Designing an antibody against an acylphosphatase

The target is an acylphosphatase from Planctomycetota: MVNSKLEKTAKHIIFIGRVQGIGFRFTALNIANRCQLTGLVRNLSDGSVEMIANGYPDDIDDCVRDIKESFAGYIRETRIEEITPKTEYKDFKITF

The starting antibody Fv, numbered sequentially along each chain: VH: QVQLQESGGGLVQPRGSLKLSCAASGFEFEHFSMNWVRQAPGKGLEWVARIRTKRLNYATYYADSVRDRFTISRDDSQSMLYLQMNNLKTEDTGIYYCVRSYSMYVFLYWGQGTTLTVSS VL: DIQLTQSPSSLAVSAGEKVTMNCKSSQNLYDDVLQENLLAWYRQKPGQSPKLLIYWGSTRHSGVPDRFTGSGSGTDFTLTISSVQAEDLAVYYCKQSRNLSTFGGGTKLEIK

Backbone model:
Amino acid sequence: MVNSKLEKTAKHIIFIGRVQGIGFRFTALNIANRCQLTGLVRNLSDGSVEMIANGYPDDIDDCVRDIKESFAGYIRETRIEEITPKTEYKDFKITF
Amino acid sequence: QVQLQESGGGLVQPRGSLKLSCAASGFEFEHFSMNWVRQAPGKGLEWVARIRTKRLNYATYYADSVRDRFTISRDDSQSMLYLQMNNLKTEDTGIYYCVRSYSMYVFLYWGQGTTLTVSS
Amino acid sequence: DIQLTQSPSSLAVSAGEKVTMNCKSSQNLYDDVLQENLLAWYRQKPGQSPKLLIYWGSTRHSGVPDRFTGSGSGTDFTLTISSVQAEDLAVYYCKQSRNLSTFGGGTKLEIK
Repeated sequence: MVNSKLEKTAKHIIFIGRVQGIGFRFTALNIANRCQLTGLVRNLSDGSVEMIANGYPDDIDDCVRDIKESFAGYIRETRIEEITPKTEYKDFKITF
Repeated sequence: QVQLQESGGGLVQPRGSLKLSCAASGFEFEHFSMNWVRQAPGKGLEWVARIRTKRLNYATYYADSVRDRFTISRDDSQSMLYLQMNNLKTEDTGIYYCVRSYSMYVFLYWGQGTTLTVSS
Repeated sequence: DIQLTQSPSSLAVSAGEKVTMNCKSSQNLYDDVLQENLLAWYRQKPGQSPKLLIYWGSTRHSGVPDRFTGSGSGTDFTLTISSVQAEDLAVYYCKQSRNLSTFGGGTKLEIK
């Protein structure tokens, strides 16, 4: 489908490494808000951090870049998947 | 539908000046980076300039070939993109396209172009 | 400054034939932050504005026919048209976006 009227997109992101217990989620929240994103960030039971980011494509990409720069050396692997935007997110929150 | 309409091209003498305009409609103009791309007659494409959004303080970027001679600007309230071109050279001759990125890395929507001819 | 070299500069084939064209970058285009190759392919039909075909090296833009395939990574990229059709008469450009933006010189495809 070629719907060029869609302005926003979304990404599902998993950060793997020494990413829990270091202020990661709080920093990601601040960066996501500066990038005007909606969604969530949360710790997963396997020690990774999950993020869902909705917004304009460049805003999402800038957010990912800023997070990875802030935590260089702590993130061992990042998995990124473009997904259908979730309209129910009104802000960006840390969830549990 | 997304539309980009360039205007303001014409014939100009070397060292002259000209301002191109691009009227945008059908999308939330203020949320997208905008670019100018040119094409000399019978030649390939050359990216000229980019301007980011208000979130990024309207940061601008230029190809070396036009740095300090061209100024890209935008008016989000009117959904307009501009290119002020000073000290024009014959090698600036070509078709100038207004381009909306999907992202900074992907040029998705292109206008029909406006033609600049720099000739004595 | 990142330079892109496209080859061949031109070629002519019959409808239904397979076409391969190449884009070589002077620098690695893989962005490890975004985990994508920052290379796109554009088609410019005679008298028309360019249109996006492929981005991130291999992702087809919506509505682009399956006969168009982008492949490669790093410095070497390929656009393949598996069964050329008459409407594929165009010049094809690659573009990098790792450092500003730079286009290759283009490959002109003619249909015999």

All structures and changes in binding described here come from computation, not measurement.

1. Q: Heavy Glu28 hydrogen-bonds to target Tyr56, heavy Phe32 rests against target Glu7 and Tyr56, heavy Tyr105 hydrogen-bonds to target Arg65, and light Leu34 lies against target Asp61. What follows from heavy Glu28→Phe, Phe32→Pro and Tyr105→Asn with light Leu34→Glu? A: Predicted affinity is far lower, with no reliable pose. Glutamate might repel target Asp61, but no single substitution can be blamed. The start remains the parent sequence.

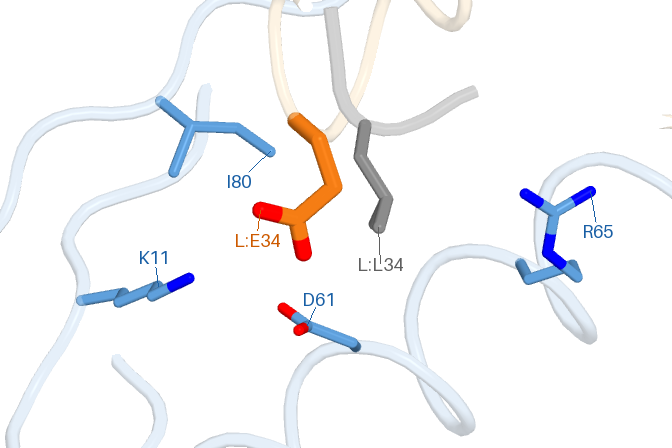
Light Leu34→Glu near target Asp61 and Arg65, with the old side chain gray, the new one orange and target residues blue. Only one of the repeated predictions is pictured each time, with dashes for its possible hydrogen bonds; only those that persist from model to model count as bonds in the text.

2. Q: Heavy Tyr109 touches and hydrogen-bonds to target Ser4. What if heavy Tyr109→Leu accompanies heavy Phe32→Leu, beside target Glu7 and Tyr56? A: Predicted affinity hardly changes, and the parent sequence stays. Heavy Leu109 has no lasting contact, and Leu32 only grazes target Tyr56. New contacts, including a hydrogen bond from heavy Arg100 to the target Ser4 backbone, may compensate.

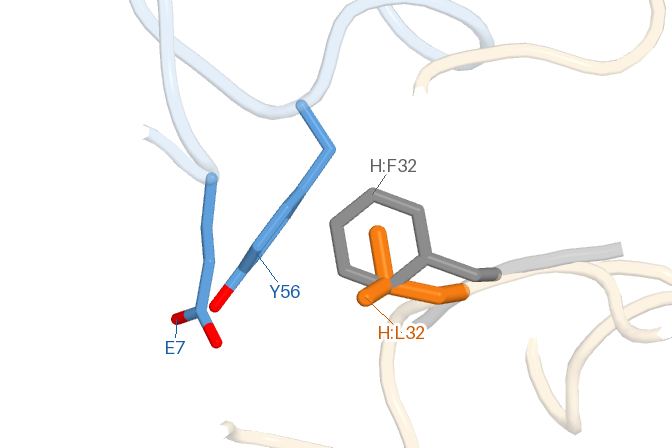
Heavy Phe32→Leu beside target Glu7 and Tyr56.

3. Q: Light Asp31 forms a salt bridge with target Arg65. How does light Asp31→Ser fare with heavy Phe32→Tyr, next to target Tyr56? A: The pair is predicted to weaken binding greatly and is dropped. No dependable pose emerges; either the lost charge pairing or the added hydroxyl could be responsible.

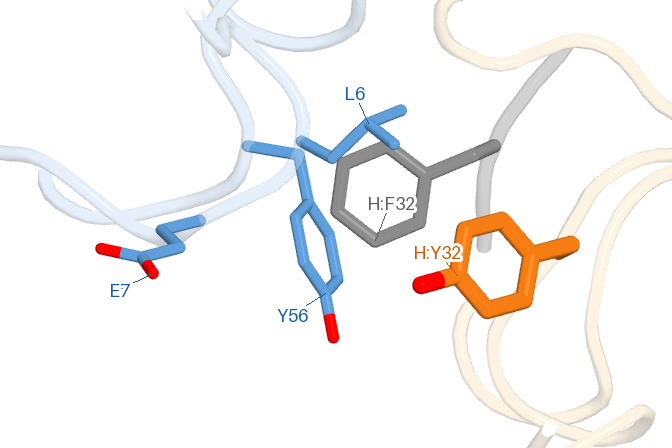
Heavy Phe32→Tyr beside target Leu6, Glu7 and Tyr56.

4. Q: Heavy Met104 hydrogen-bonds to target Asp58 through backbone. What does heavy Met104→Gln do? A: Predicted affinity is about the same, so the substitution is not kept. Glutamine adds contact with target Asp58 and preserves the bond, which probably depends little on this side chain.

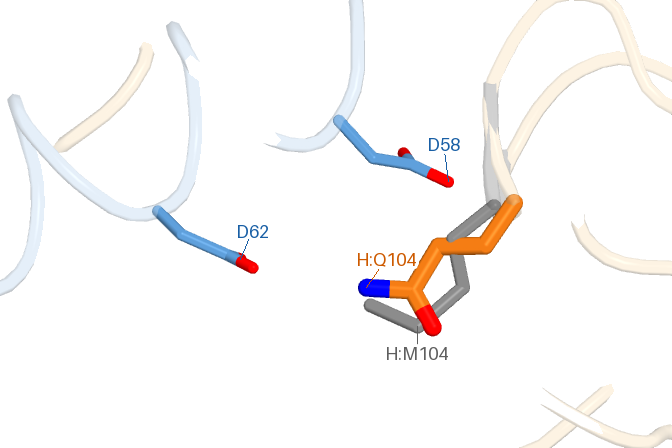
Heavy Met104→Gln near target Asp58 and Asp62.

5. Q: Light Gln35 touches target Thr78 and hydrogen-bonds to its backbone. What comes of light Gln35→Arg with heavy Phe32→Asp, beside target Glu7 and Tyr56? A: Predicted affinity falls sharply, the pose is uncertain, and both are discarded. Each may put like charges together: aspartate near target Glu7, arginine near target Lys68 and Arg79.

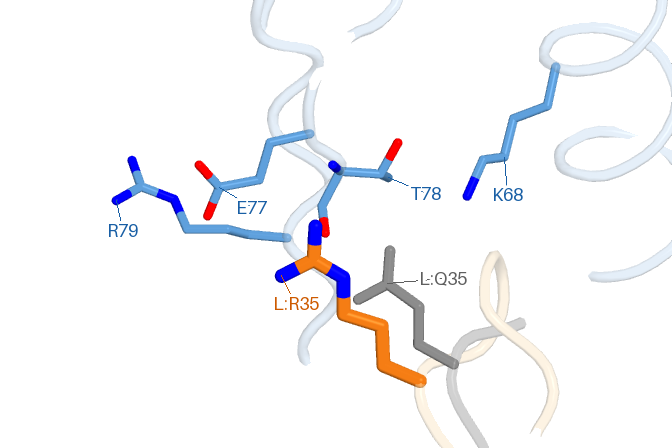
Light Gln35→Arg, overlaid on the earlier pose, near target Lys68, Thr78 and Arg79.

6. Q: Light Asp31 pairs with target Arg65, while light Trp56 brushes target Lys11 and Glu82. What happens with light Asp31→Pro and Trp56→Phe? A: They are predicted to weaken binding, and neither is kept. Neither new residue holds a contact, and the pose shifts, breaking hydrogen bonds from heavy Tyr105 to target Arg65 and light Asp32 to target Lys68. Proline may both forfeit the salt bridge and reshape the loop.

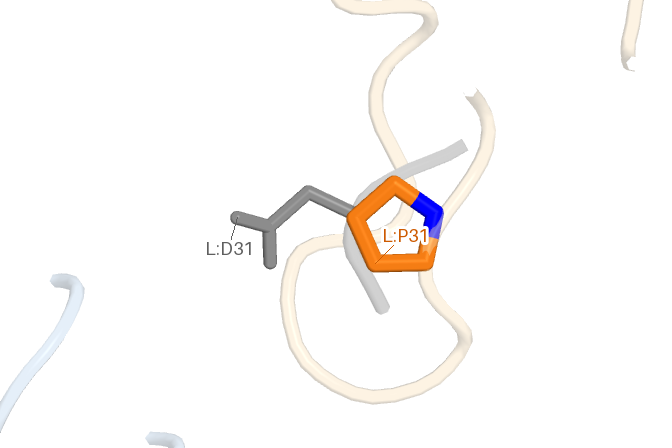
Light Asp31→Pro, with the old binder overlaid on the new pose and no target residue near enough to draw.

7. Q: Heavy Arg55 lies against target Cys35 and Gln36 and forms salt bridges with target Asp59 and Asp62. What is the effect of heavy Arg55→Asp? A: Predicted affinity is much lower, with no trustworthy pose, so arginine stays. Reversing the charge probably turns attraction to this acidic patch into repulsion.

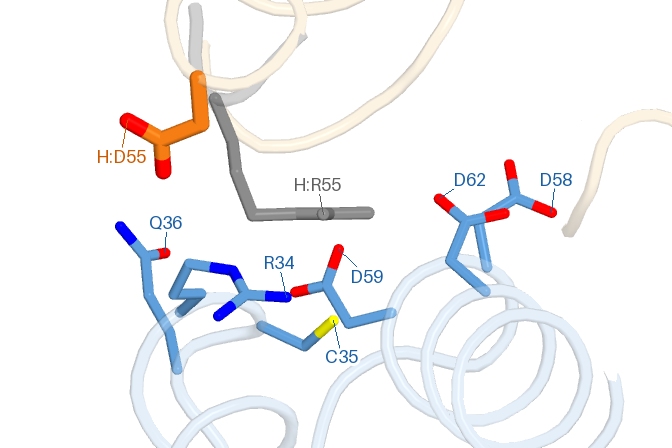
Heavy Arg55→Asp, overlaid on the earlier pose, near target Asp59 and Asp62.

8. Q: Heavy Phe27 only skims target Glu7. What about heavy Phe27→Trp with heavy Arg55→Ser, at the salt bridges to target Asp59 and Asp62? A: This step is predicted to weaken binding severely and is set aside, its pose unresolved. Serine brings no repulsion, so losing arginine's charge and reach may suffice, although the bulkier tryptophan could contribute.

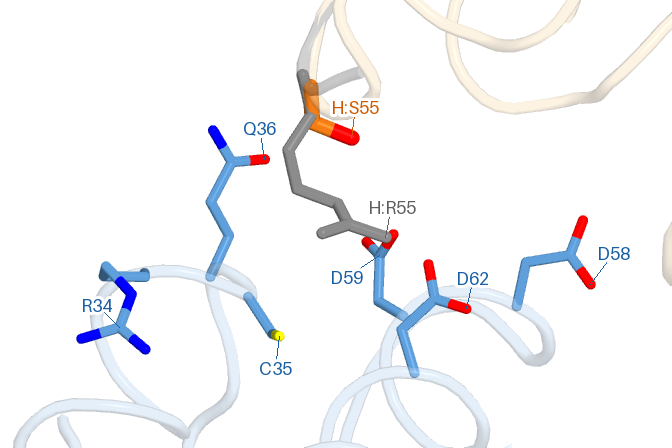
Heavy Arg55→Ser, overlaid on the earlier pose, near target Gln36, Asp59 and Asp62.

9. Q: Heavy Tyr105 and light Asp31 hold target Arg65, light Leu34 meets target Asp61, and light Ser62 has no regular partner. How does heavy Tyr105→Trp fare with light Asp31→His, Leu34→Met and Ser62→Asp? A: Predicted affinity drops steeply, no convincing pose appears, and the parent sequence stands. Replacing both partners of target Arg65 is one plausible cause.

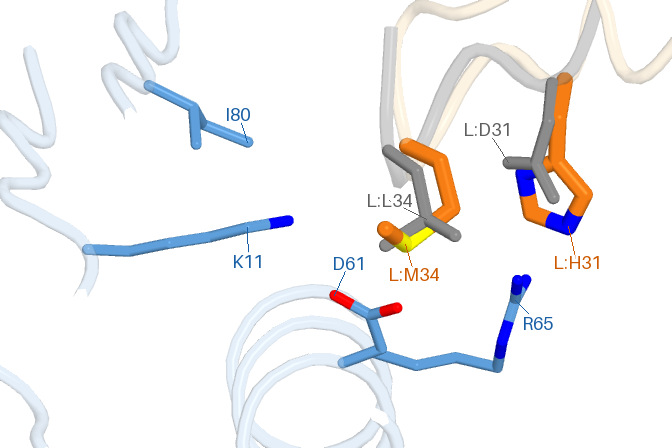
Light Leu34→Met and Asp31→His, overlaid on the earlier pose, near target Asp61 and Arg65.

10. Q: Light Val33 nestles against target Val64, Arg65 and Lys68, with a backbone hydrogen bond to the last. What if light Val33→Gln joins heavy Arg55→Asn, facing target Asp59 and Asp62? A: Predicted affinity is far lower and the pose doubtful, so neither carries forward. Asparagine cannot form arginine's salt bridges, and polar glutamine may fit valine's niche poorly.

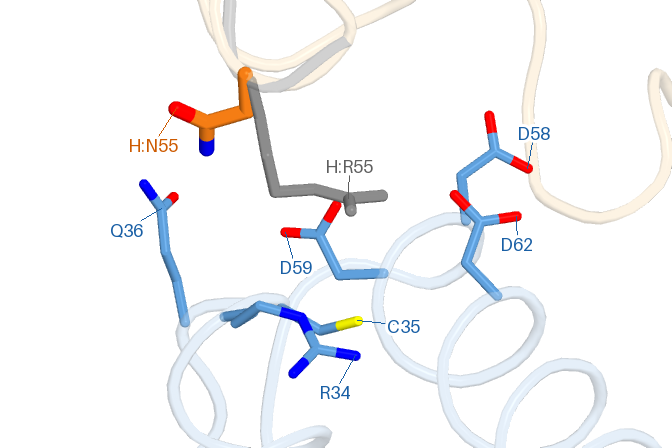
Heavy Arg55→Asn, overlaid on the earlier pose, near target Cys35, Asp59 and Asp62.

11. Q: Light Gln35 hydrogen-bonds to the backbone of target Thr78. What does light Gln35→Leu bring? A: Predicted affinity is higher, and this variant becomes the parent sequence. Leucine gives up the bond and settles against target Ile80. Covering that nonpolar side chain is probably worth more than a hydrogen bond that water can replace.

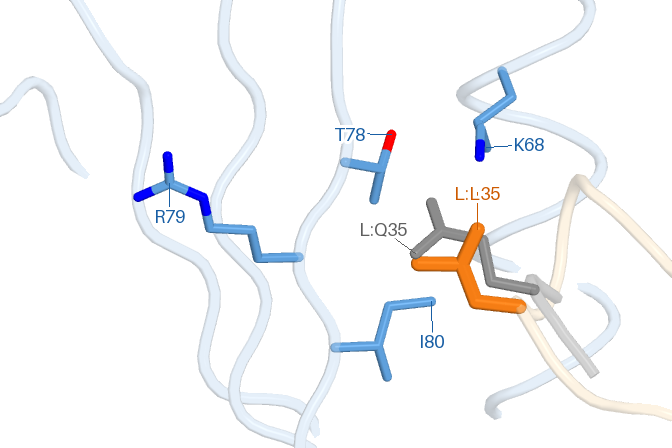
Light Gln35→Leu near target Thr78 and Ile80.

12. Q: Heavy Met104 has its backbone bond to target Asp58, and light Leu38 makes no persistent contact. What results from heavy Met104→Gln with light Leu38→Phe? A: The pair is predicted to strengthen binding, and both enter the parent sequence. Glutamine keeps the bond and leans on target Asp58, while phenylalanine just reaches target Arg65. Glutamine alone was neutral in step 4, which points to phenylalanine or the combination, though so faint a contact explains little.

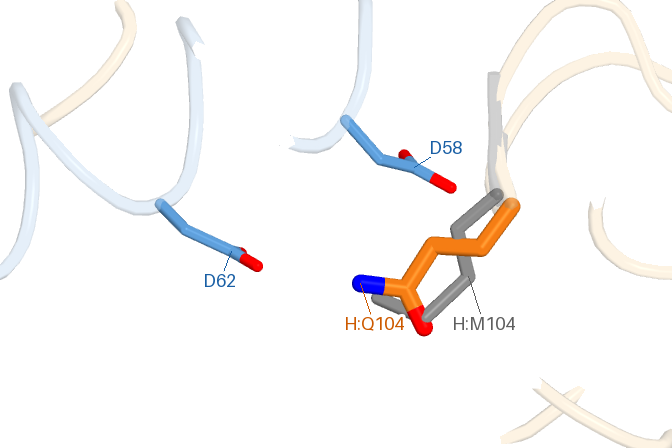
Heavy Met104→Gln beside target Asp58 and Asp62.

13. Q: Heavy Arg100 forms a salt bridge with target Glu7; heavy Phe107, light Asn37 and light His61 have no stable contacts. What follows from heavy Arg100→Ser and Phe107→Leu with light Asn37→Glu and His61→Ala? A: Predicted affinity rises, and all four join the parent sequence. Heavy Ser100 grazes target Leu6, light Ala61 grazes target Ser4, and the other two stay clear. Heavy Val2 and Phe27 now meet target Leu6, and heavy Glu28 presses on target Tyr56. Smaller side chains may let the target's N-terminal segment settle closer, though credit cannot be divided.

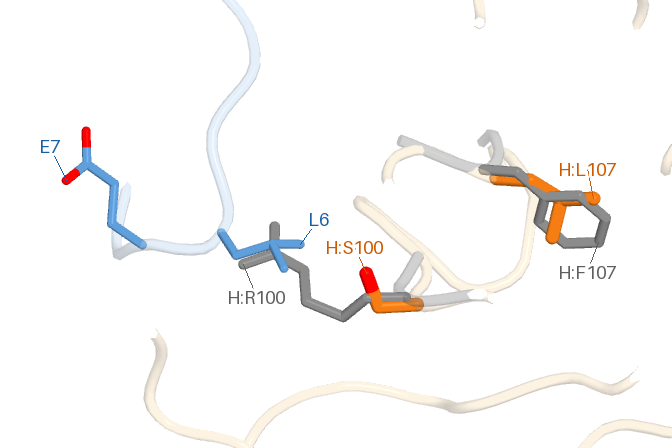
Heavy Arg100→Ser and Phe107→Leu near target Leu6 and Glu7.

14. Q: Heavy Phe32 now contacts target Leu6, Glu7 and Tyr56. What does heavy Phe32→Gly do? A: Predicted affinity is essentially unchanged, and phenylalanine stays. Glycine scarcely reaches target Leu6, heavy Phe27 loses that residue, and heavy Val2 moves to target Lys5. The ring seems dispensable, which the contacts do not explain.

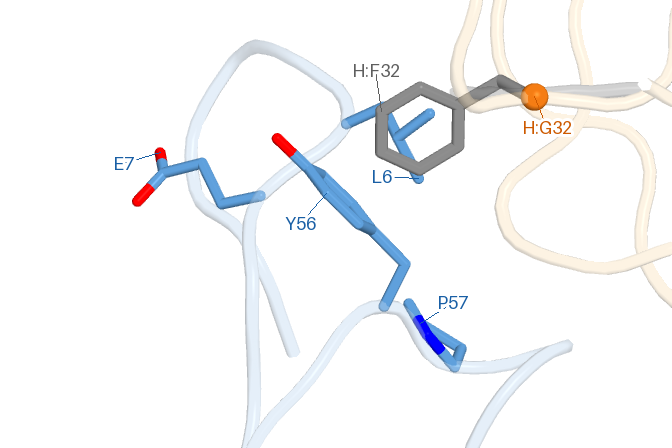
Heavy Phe32→Gly near target Leu6, Glu7 and Tyr56.

15. Q: Heavy His31 and Phe32 both touch target Tyr56. What happens with heavy His31→Lys and Phe32→Asp? A: Predicted affinity is much lower, without a credible pose, and both are rejected. Since glycine was tolerated at heavy 32, the likelier cause is an acid between target Leu6 and Glu7, or the histidine's replacement.

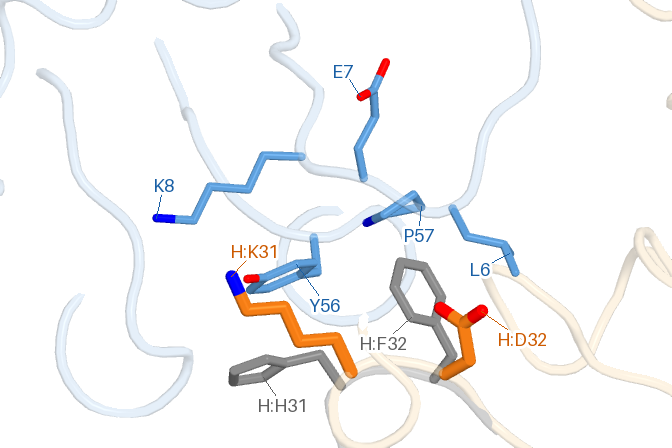
Heavy Phe32→Asp and His31→Lys, overlaid on the earlier pose, near target Leu6, Glu7 and Tyr56.

16. Q: Heavy Phe27 touches target Leu6, heavy Arg55 pairs with target Asp59 and Asp62, heavy Tyr102 hydrogen-bonds to target Glu82, and light Leu34 meets target Asp61 and Val64. What of heavy Phe27→Ile, Arg55→Tyr and Tyr102→Phe with light Leu34→Pro? A: The set is predicted to weaken binding drastically and is abandoned, with no settled pose. Losing the arginine fits the earlier steps, but the missing hydroxyl or the proline could also matter.

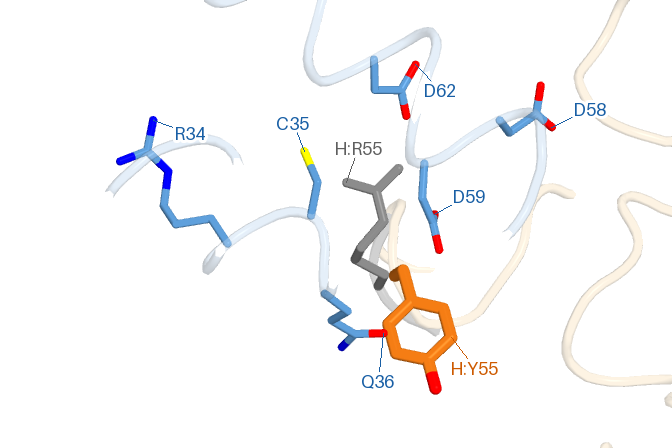
Heavy Arg55→Tyr, overlaid on the earlier pose, near target Gln36, Asp59 and Asp62.

17. Q: Heavy Ser103 brushes target Pro57 and Asp58, and heavy Leu108 rests on target Lys5 and Leu6. How do heavy Ser103→Arg and Leu108→Glu fare? A: Predicted affinity is lower, so the parent sequence is retained. Arginine gains a salt bridge to target Glu82, but heavy Tyr102 loses its hydrogen bond there, as does heavy Tyr105 at target Arg65. Glutamate only skims target Lys5. The new bridge apparently cannot repay the lost bonds and nonpolar contact.

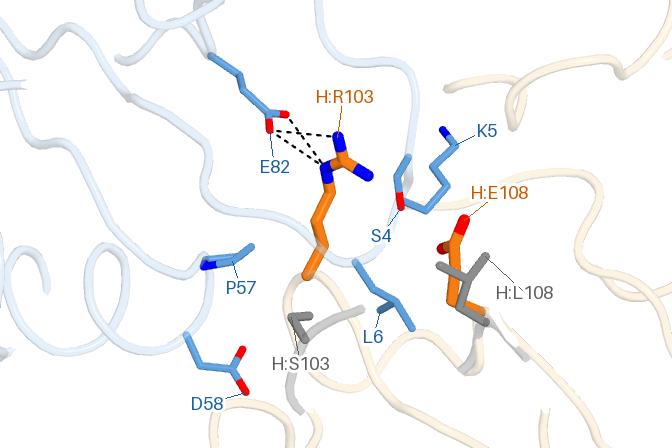
Heavy Ser103→Arg and Leu108→Glu near target Lys5, Leu6 and Glu82.

The best design comes from step 13 and carries heavy Arg100→Ser, Met104→Gln and Phe107→Leu with light Gln35→Leu, Asn37→Glu, Leu38→Phe and His61→Ala. Its predicted affinity is far higher than the start's, and its interface is modelled with confidence: VH: QVQLQESGGGLVQPRGSLKLSCAASGFEFEHFSMNWVRQAPGKGLEWVARIRTKRLNYATYYADSVRDRFTISRDDSQSMLYLQMNNLKTEDTGIYYCVSSYSQYVLLYWGQGTTLTVSS VL: DIQLTQSPSSLAVSAGEKVTMNCKSSQNLYDDVLLEEFLAWYRQKPGQSPKLLIYWGSTRASGVPDRFTGSGSGTDFTLTISSVQAEDLAVYYCKQSRNLSTFGGGTKLEIK

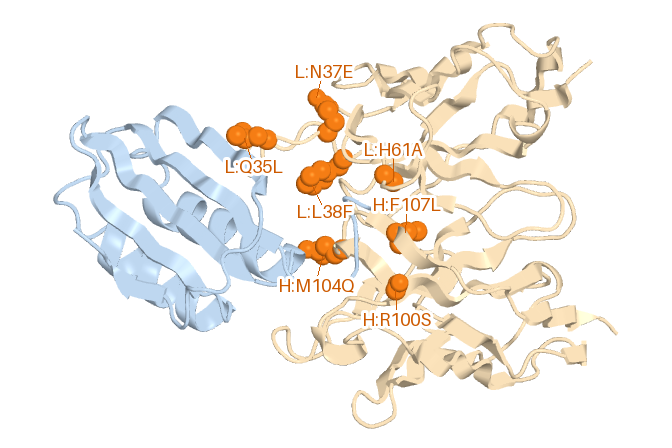
The final complex, with the target pale blue, the binder pale orange and side chains that differ from the start as orange spheres.

What does this target want? The predictions favor positive charge against its Asp58, Asp59 and Asp62, supplied by heavy Arg52 and Arg55; every variant replacing Arg55 fares far worse. Target Arg65 appears to suit an acid at light 31 and a hydrogen-bonding tyrosine at heavy 105, while heavy Tyr102 serves target Glu82, though these were only changed in combination.

The predictions also favor nonpolar cover: leucine at light 35 for target Ile80, light Val33 and Leu34 around target Val64, and heavy Val2, Phe27 and Leu108 around target Leu6. Heavy 32 can do without its ring, and a small residue at heavy 100 is compatible with higher predicted affinity. They argue against acids at heavy 55 and probably heavy 32, and against buying a new salt bridge at the expense of established hydrogen bonds and nonpolar contacts.